A tryptophan set in a loop is the most distinctive residue at this site on mouse B box and SPRY domain-containing protein (Bspry), a surface that mixes aromatic, small and charged side chains. The binder is a nanobody. All structures and binding effects described here are computed, and none has been measured.

Target: SPLLTQLWAASVLGSLSGVEEVLIDERTVSPLLHLSEDRRTLTFIAKKSKVCSDEPERFDHWPNALAATAFQTGLHAWIVNVKHSCAYKVGVASDQLPRKGSGNDCRLGHNAFSWVFSRYDQEFCFSHNGYHEPLPLLRCPAQLGMLLDLQAGELVFYEPASGTVLHIHRASFPQVLFPVFAVADQLISIVRGPLAT

Starting nanobody: EVQLVESGGGVVQPGGSLRLSCAASGFTFSSYAMSWYRQAAGIERELIASIYSGGSTNYVDSVKGRFTISRDNSENTMYLQMNSLRAEDTGLYYCASRDIYEGWTTEYDFDYWGQGTLVTVSS

The two are predicted to dock like this:
């Protein structure tokens, strides 16, 4: 029933009173991206930065980055401001996601190690393991919330302003997951959580 | 083989307008996302506006409401209409094409750039 659906949504979203502090791991950031000093904003620069250090963890072809914090158990949530970009991917990736090369193994959504909500132009998809599920959104979201429940095996994408669930993916996730990001136009920013612990 | 040629730059007073053009050849223009970048002295190039083949546009906040990106696929030309110009808009303006289609097949080695056109806003 509509009332039960509304109560479920409020209960799930209300149990996430603490949006997590998620910061980007500079060592992973592609040379096509500039990372802000507060480690929350990725800006696409289109030309490889000559000042990027040579790190084993750094993506060297796709404009990807990982968060520093890994999730192994429990319930986690974070929000990304996506209003400035028409070309981005956000979601989670296994610690086994390869970093080097132009192949699909490093391309978010095209491999078994990454699960992403993506936008390109006016099209939205959820992608995993090379399967791309179109999402017929009526409006471009300004913010995307992600809710990861590792015990239930659920990854939820929602719009924070309305509480609208945009997509739910159910899977047996690997032991270690990182928030993952890609941007190929302008910028995206991780929204600061209310709890800093 | 691929060529992007900017034009329309010049000197203008604050509050004035300019229209930049980017003529493209050597690739299938209508299939590519197109962008304008600008570079002020001593600063890295910044992406200021993009237009996608499916019609999406975006702008950096500092130009939103003042600049309009557009394209004419029959003339293989992208434009930037710049209104209400400010001193901070001074710089070299570059057009760029991006090999982004099919949702995210980026080969940054195929990004093409023009040589730039100078815009000077001075009182």
């Amino acid at each position: 029933s509509p009332l039960l659906t509304q109560l479920w949504a409020a209960s799930v979203l209300g149990s996430l009173s603490g949006v997590e502090e998620v910061l980007i791991d500079e060592r992973t950031v592609s040379p096509l991206l500039h990372l802000s000093e507060d480690r929350r904003t990725l800006t696409f620069i289109a030309k490889k930065s000559k000042v990027c250090s040579d790190e084993p963890e750094r993506f060297d072809h796709w404009p990807n980055a990982l968060a520093a914090t890994a999730f192994q158990t429990g319930l986690h949530a974070w929000i990304v401001n996506v209003k400035h970009s028409c070309a981005y991917k956000v979601g989670v990736a296994s610690d086994q996601l390869p970093r080097k090369g132009s192949g699909n193994d490093c391309r978010l959504g095209h491999n078994a190690f990454s699960w992403v909500f993506s936008r390109y132009d006016q099209e939205f998809c959820f992608s995993h393991n090379g399967y791309h599920e179109p999402l017929p959104l009526l409006r471009c979201p300004a913010q995307l919330g992600m809710l990861l429940d590792l015990q239930a095996g659920e990854l939820v994408f929602y719009e924070p302003a309305s509480g609208t669930v945009l997509h739910i993916h159910r899977a047996s996730f690997p032991q270690v997951l990182f928030p993952v990001f890609a941007v190929a136009d302008q910028l995206i920013s991780i929204v600061r959580g209310p709890l800093a612990t | 083989e691929v060529q992007l040629v900017e034009s329309g730059g010049g000197v203008v007073q604050p509050g004035g307008s300019l229209r930049l053009s980017c003529a493209a050849s050597g690739f299938t223009f209508s299939s590519y996302a197109m962008s304008w970048y600008r570079q002020a002295a001593g600063i890295e190039r910044e992406l200021i506006a993009s237009i996608y083949s499916g019609g999406s546009t975006n702008y950096v906040d500092s130009v939103k409401g003042r600049f309009t990106i557009s394209r004419d696929n029959s003339e293989n030309t992208m434009y930037l209409q710049m209104n209400s110009l400010r001193a901070e808009d001074t710089g070299l303006y570059y057009c760029a094409s991006r090999d982004i289609y099919e949702g995210w097949t980026t080969e940054y080695d195929f990004d093409y750039w023009g040589q730039g056109t100078l815009v000077t806003v001075s009182s």

Residues are numbered sequentially along each chain, without an antibody scheme. Each variant is built on the incumbent, the best design so far.

## Positions 35 and 106

What does S35Y+T106F do to the starting design?

It is predicted to strengthen binding and becomes the incumbent. In CDR3, T106 only grazes target H61 and W62, whereas F106 lies against target P63, A87, Y88, K89 and A184. The small alanines plausibly leave room for a ring on this patch. Position 35 in CDR1 makes no lasting contact either way, though an indirect contribution remains possible.

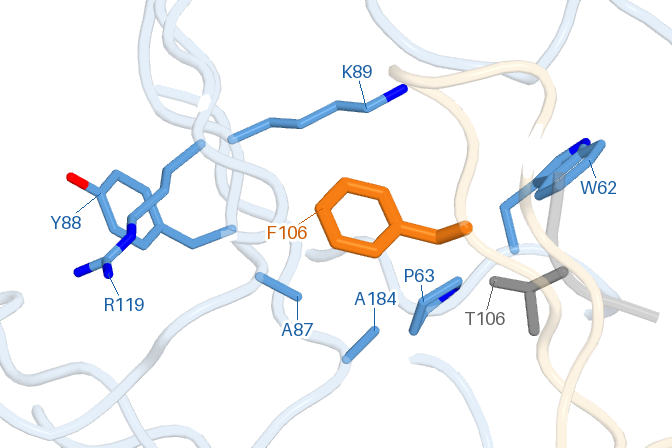
T106F, with the old side chain gray, the new one orange, and target residues including P63, Y88 and K89 blue. Dashes in these pictures mark polar contacts in a single prediction; a bond that most other predictions lack is treated as absent in the text.

## Positions 101 and 106

How does Y101T+F106W fare in CDR3?

It scores above the incumbent and replaces it. Binder W106 covers much the same patch, trading target P63 for Y120 and A182, and its backbone hydrogen-bonds to target R107. The broader ring is the likelier contributor, since binder position 101 has no steady contact before or after.

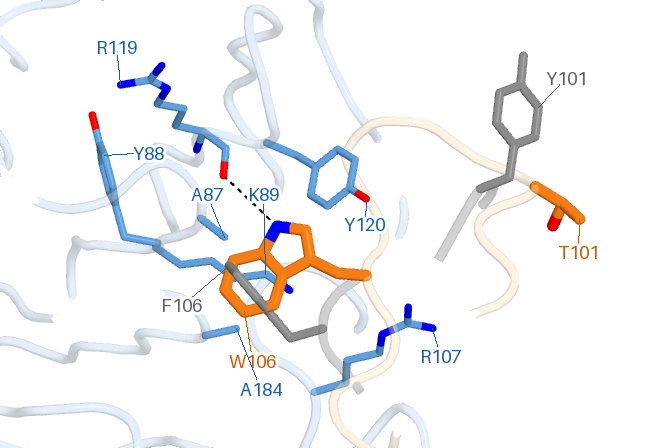
F106W and Y101T, with target Y88, K89, R107 and Y120.

## Positions 101, 102 and 106

What follows from the small polar side chains of T101D+E102S+W106T?

The variant scores far below the incumbent and is dropped. It cannot be placed reliably on the target, so its contacts are unknown. Of the replaced residues only W106 has steady contacts, making its lost packing a reasonable suspect.

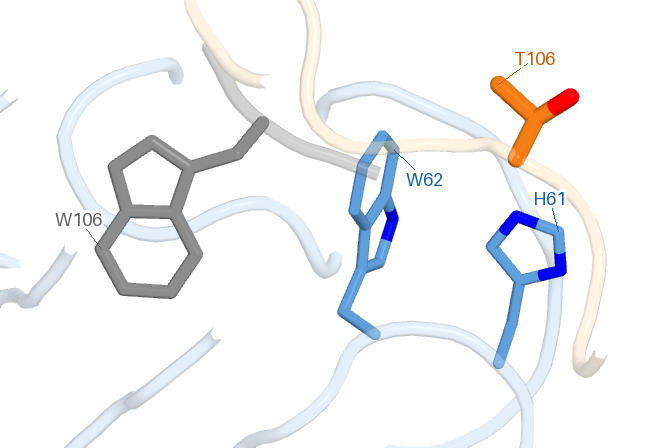
W106T in overlaid binders, with target H61 and W62.

## Tyrosine, arginine and threonine

Does T101Y+E102R+W106T suit the same positions?

It is predicted to weaken binding greatly, and the incumbent stays. Binder R102 gains a salt bridge to target E123, while Y101 finds no steady partner. T106 keeps the backbone hydrogen bond to target R107 but none of the tryptophan's packing, a loss the new charge pair apparently cannot offset.

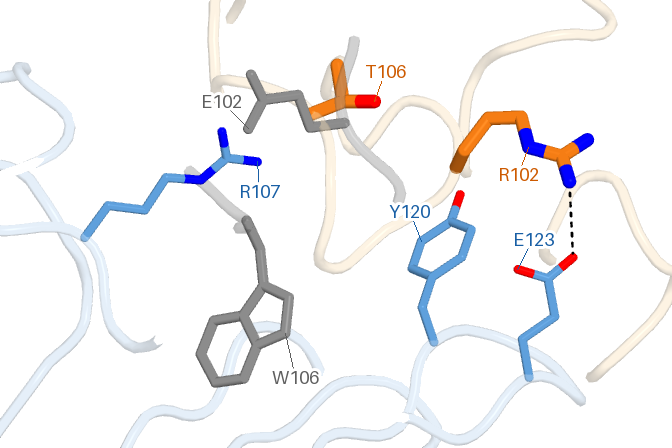
W106T and E102R, with target R107, Y120 and E123.

## Proline at 107

What happens with T101Y+W106T+E107P?

It scores far below the incumbent and is set aside, with no dependable pose to explain why. Binder E107 only brushes target W62 and R107 beforehand. Proline there may constrain the loop, on top of the removal of the W106 ring.

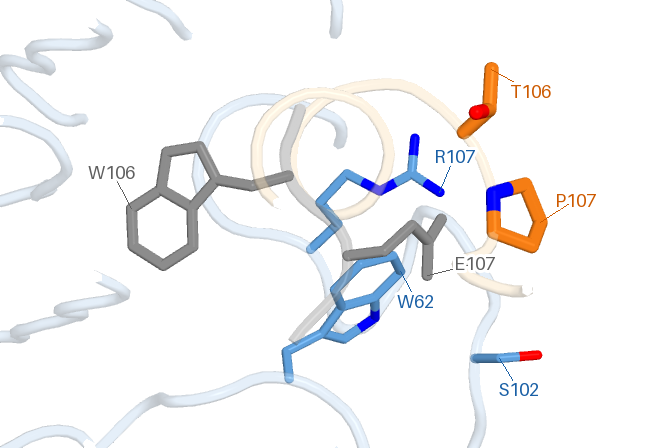
W106T and E107P, with target W62, S102 and R107.

## Changes in CDR2

How does the design respond to Y52K+S53R+N58H?

Binding is predicted to weaken sharply, so the incumbent remains. Before the change, binder Y52 rests against target C86, Y120 and D121, and both Y52 and N58 hydrogen-bond to target D185. Binder S53 just reaches target D121. Basic residues might seem suited to these aspartates, but the variant has no reliable pose. Ring packing and hydrogen-bond geometry may matter more here than opposite charge.

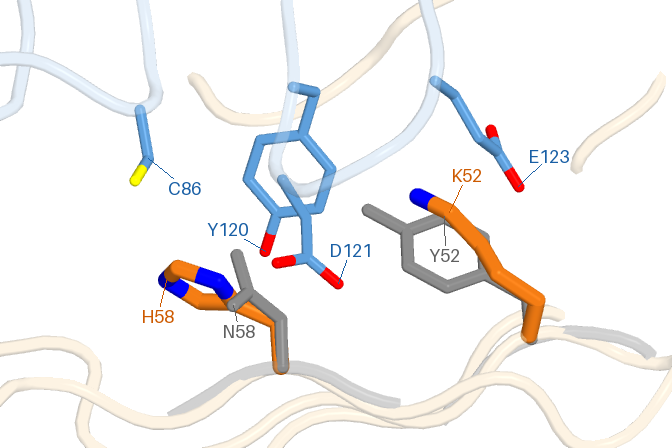
N58H and Y52K, with target C86, Y120, D121 and E123.

## Positions 98, 101 and 106

Where does R98Y+T101Y+W106T leave the design?

It scores above the incumbent, and all three mutations carry forward. The pose shifts, and binder T106 sits against target L32 and H61, hydrogen-bonding to the latter as a small hydroxyl side chain can. Binder Y101 skims target R107, and the backbone of framework L47 gains a hydrogen bond to target Q186.

W106 is therefore dispensable in some settings. R98Y is absent from the earlier W106T variants, but those also carry other mutations. Both R98 and Y98 touch target F44 only lightly, so their contacts do not explain the gain.

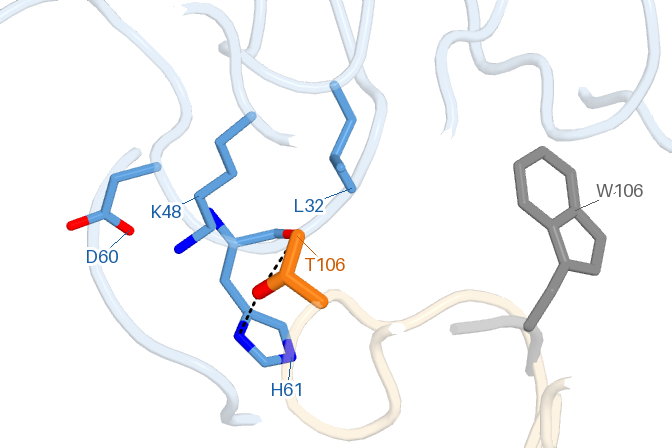
W106T in overlaid binders, with target L32, K48, D60 and H61.

## Positions 33 and 102

What comes of pairing CDR1 and CDR3 mutations in A33M+E102R?

The pair scores far below the incumbent and is discarded. In the incumbent, E102 now forms a salt bridge with target R107, and A33 lies just within reach of target Y120. Charge reversal could bring repulsion and methionine could crowd the interface, but the new pose is too uncertain to tell.

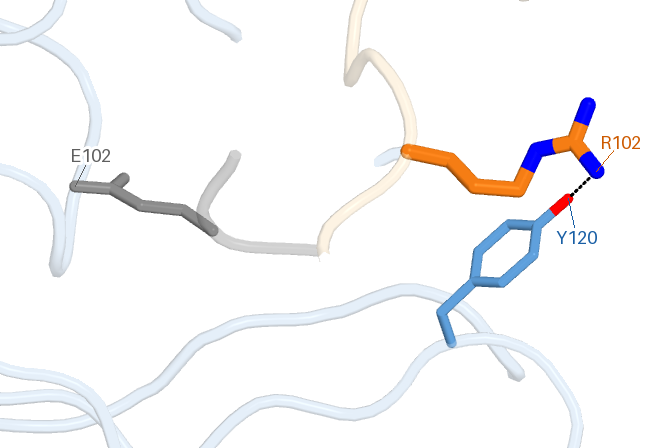
E102R in overlaid binders, with target Y120.

## Positions 98, 101 and 102

How does Y98R+Y101P+E102T compare?

It is predicted to weaken binding by a wide margin and is not kept. Binder R98 packs against target F44, and the light contact at position 101 moves from target R107 to Y120. T102 cannot keep the salt bridge to target R107. Hydrogen bonds from binder L47 to target Q186 and from binder N58 to target D185 also disappear, so the cost may be spread across the interface.

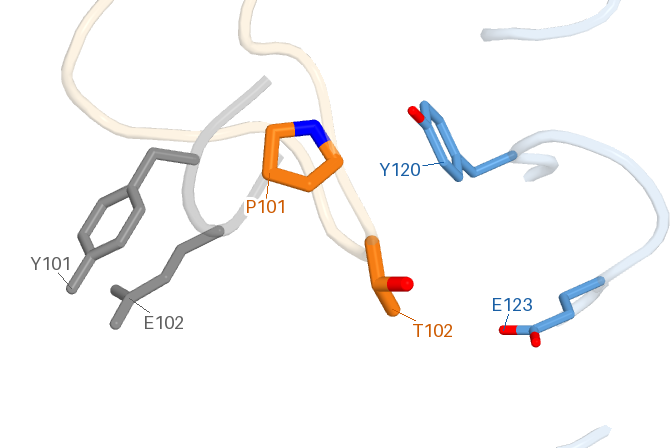
E102T and Y101P, with target Y120 and E123.

## Positions 98, 106 and 110

What is the effect of Y98R+T106L+F110Y?

The variant scores far below the incumbent, which stays. Binder L106 lacks threonine's hydroxyl and loses the hydrogen bonds to target H61, while Y110 gives up a faint contact with target A46. R98 again meets target F44, and the same L47 and N58 hydrogen bonds vanish from the binder. These polar losses plausibly contribute.

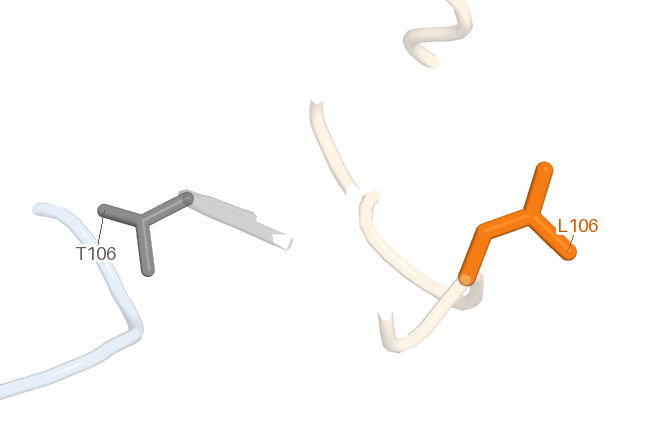
T106L in overlaid binders, with no target residue close enough to draw.

## Positions 104 and 105

What does W104H+T105D do in the middle of CDR3?

It is predicted to strengthen binding, giving a new incumbent. Binder W104 covers the target patch around A87, Y88 and K89, and T105 leans on target W62, yet their replacements merely graze target R107. Binder I100 gains packing against target L32, while T106 loses its steady contacts. Aspartate may suit the nearby arginine, but the contacts do not account well for this result.

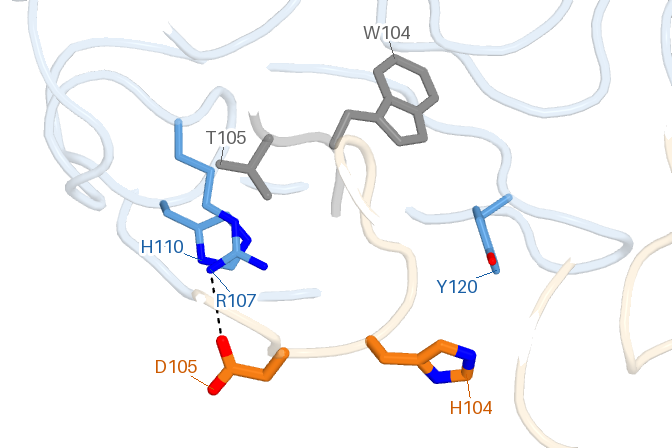
W104H and T105D, with target R107, H110 and Y120.

## Positions 98, 104 and 105

How does Y98L+H104W+D105T turn out?

It scores far below the incumbent and goes no further. Binder Y98 by now packs against target F44 and A46, while L98 keeps only F44. The restored W104 settles on target C125 and H132, away from its former patch, and T105 has no stable partner. Binder L47 also loses its hydrogen bond to target Q186. Restoring a residue need not restore its contacts.

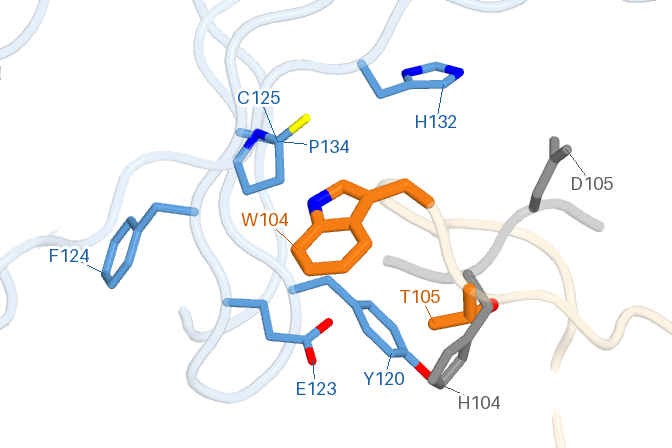
H104W and D105T, with target residues including C125, H132 and P134.

## Positions 98, 106 and 107

What about Y98R+T106W+E107T?

It scores about level with the incumbent, which is retained. In a shifted pose, binder W106 fills the patch around target Y88, R98 hydrogen-bonds to the backbone of target A184, and T107 brushes target W62. Meanwhile binder I100 leaves target L32 and F44, and binder Y101 leaves target A87. Gains and losses may cancel.

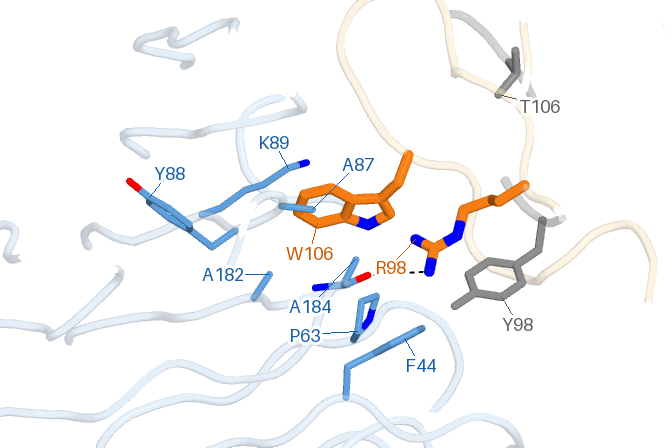
T106W and Y98R, with target F44, Y88, K89 and A184.

## Position 99

Does exchanging charge for a hydrophobic side chain, with D99I, make a difference?

It is predicted to weaken binding, so D99 stays. Neither side chain holds a steady target contact, but the pose moves and framework L47 loses its hold on target D185 and Q186. The aspartate may act indirectly by shaping CDR3.

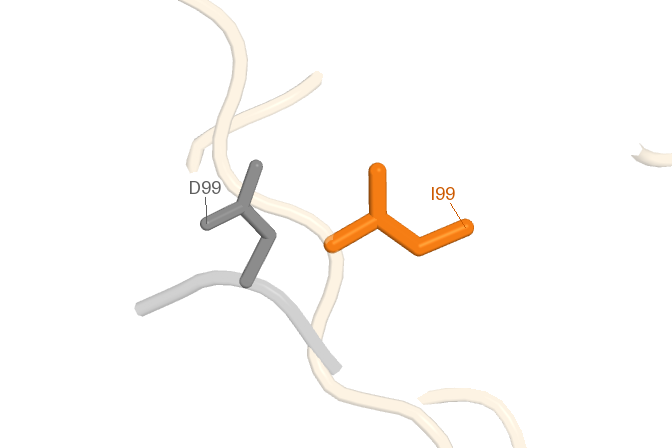
D99I, with no target residue near enough to be shown.

## Position 106

What does T106W do on its own?

It scores above the incumbent and takes its place. Where threonine has no steady contact, binder W106 packs against target A87, Y88, K89, Y120 and A184, and its backbone hydrogen-bonds to target R107. Binder D99 also gains a hydrogen bond to target Y120, though I100 lets go of target L32 and F44. Here the gain belongs to one mutation, probably because its broad ring covers the patch.

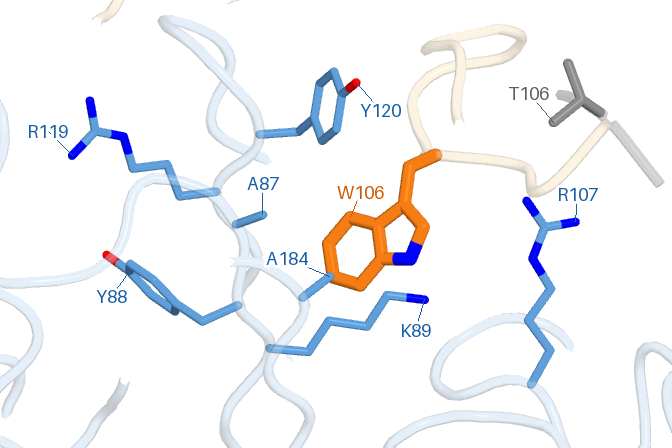
T106W, with target A87, Y88, K89, R107, Y120 and A184.

## What the target wants

The best design carries S35Y+R98Y+W104H+T105D+T106W. It scores far above the start, and its interface is predicted with confidence.

Final nanobody: EVQLVESGGGVVQPGGSLRLSCAASGFTFSSYAMYWYRQAAGIERELIASIYSGGSTNYVDSVKGRFTISRDNSENTMYLQMNSLRAEDTGLYYCASYDIYEGHDWEYDFDYWGQGTLVTVSS

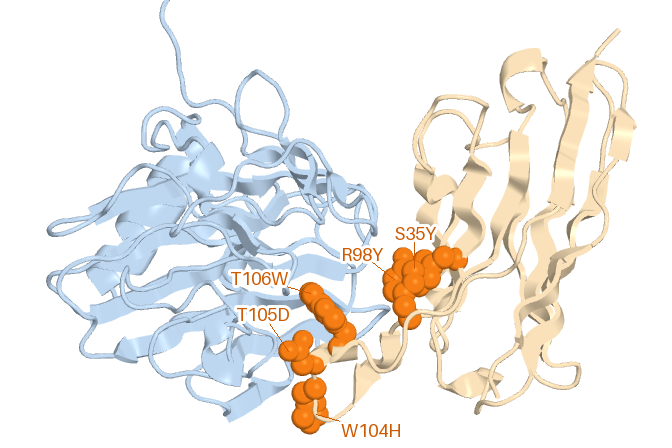
The final complex, with the target pale blue, the binder pale orange and side chains that differ from the start as orange spheres.

The predictions favor a large aromatic residue, preferably tryptophan, at binder position 106, facing target A87, Y88, K89 and A184. Beside it they favor a polar pair, supported only jointly: H104 rests on target H132, and acidic D105 forms salt bridges with target K89 and R107. Binder tyrosines 98 and 101 meet target F44 and Y120 respectively, though neither is tested alone, and aspartate is preferred to isoleucine at 99.

In CDR2, the favored design keeps neutral hydrogen-bonding residues: S50, Y52 and N58 for target D185, and S56 for target D121. Framework L47 holds target Q186.

The predictions argue against making CDR2 more basic or replacing binder E102, although both appear only in combined mutations. A smaller side chain in place of W106 is usually costly too, and succeeds only in a variant whose shifted pose gives it new partners.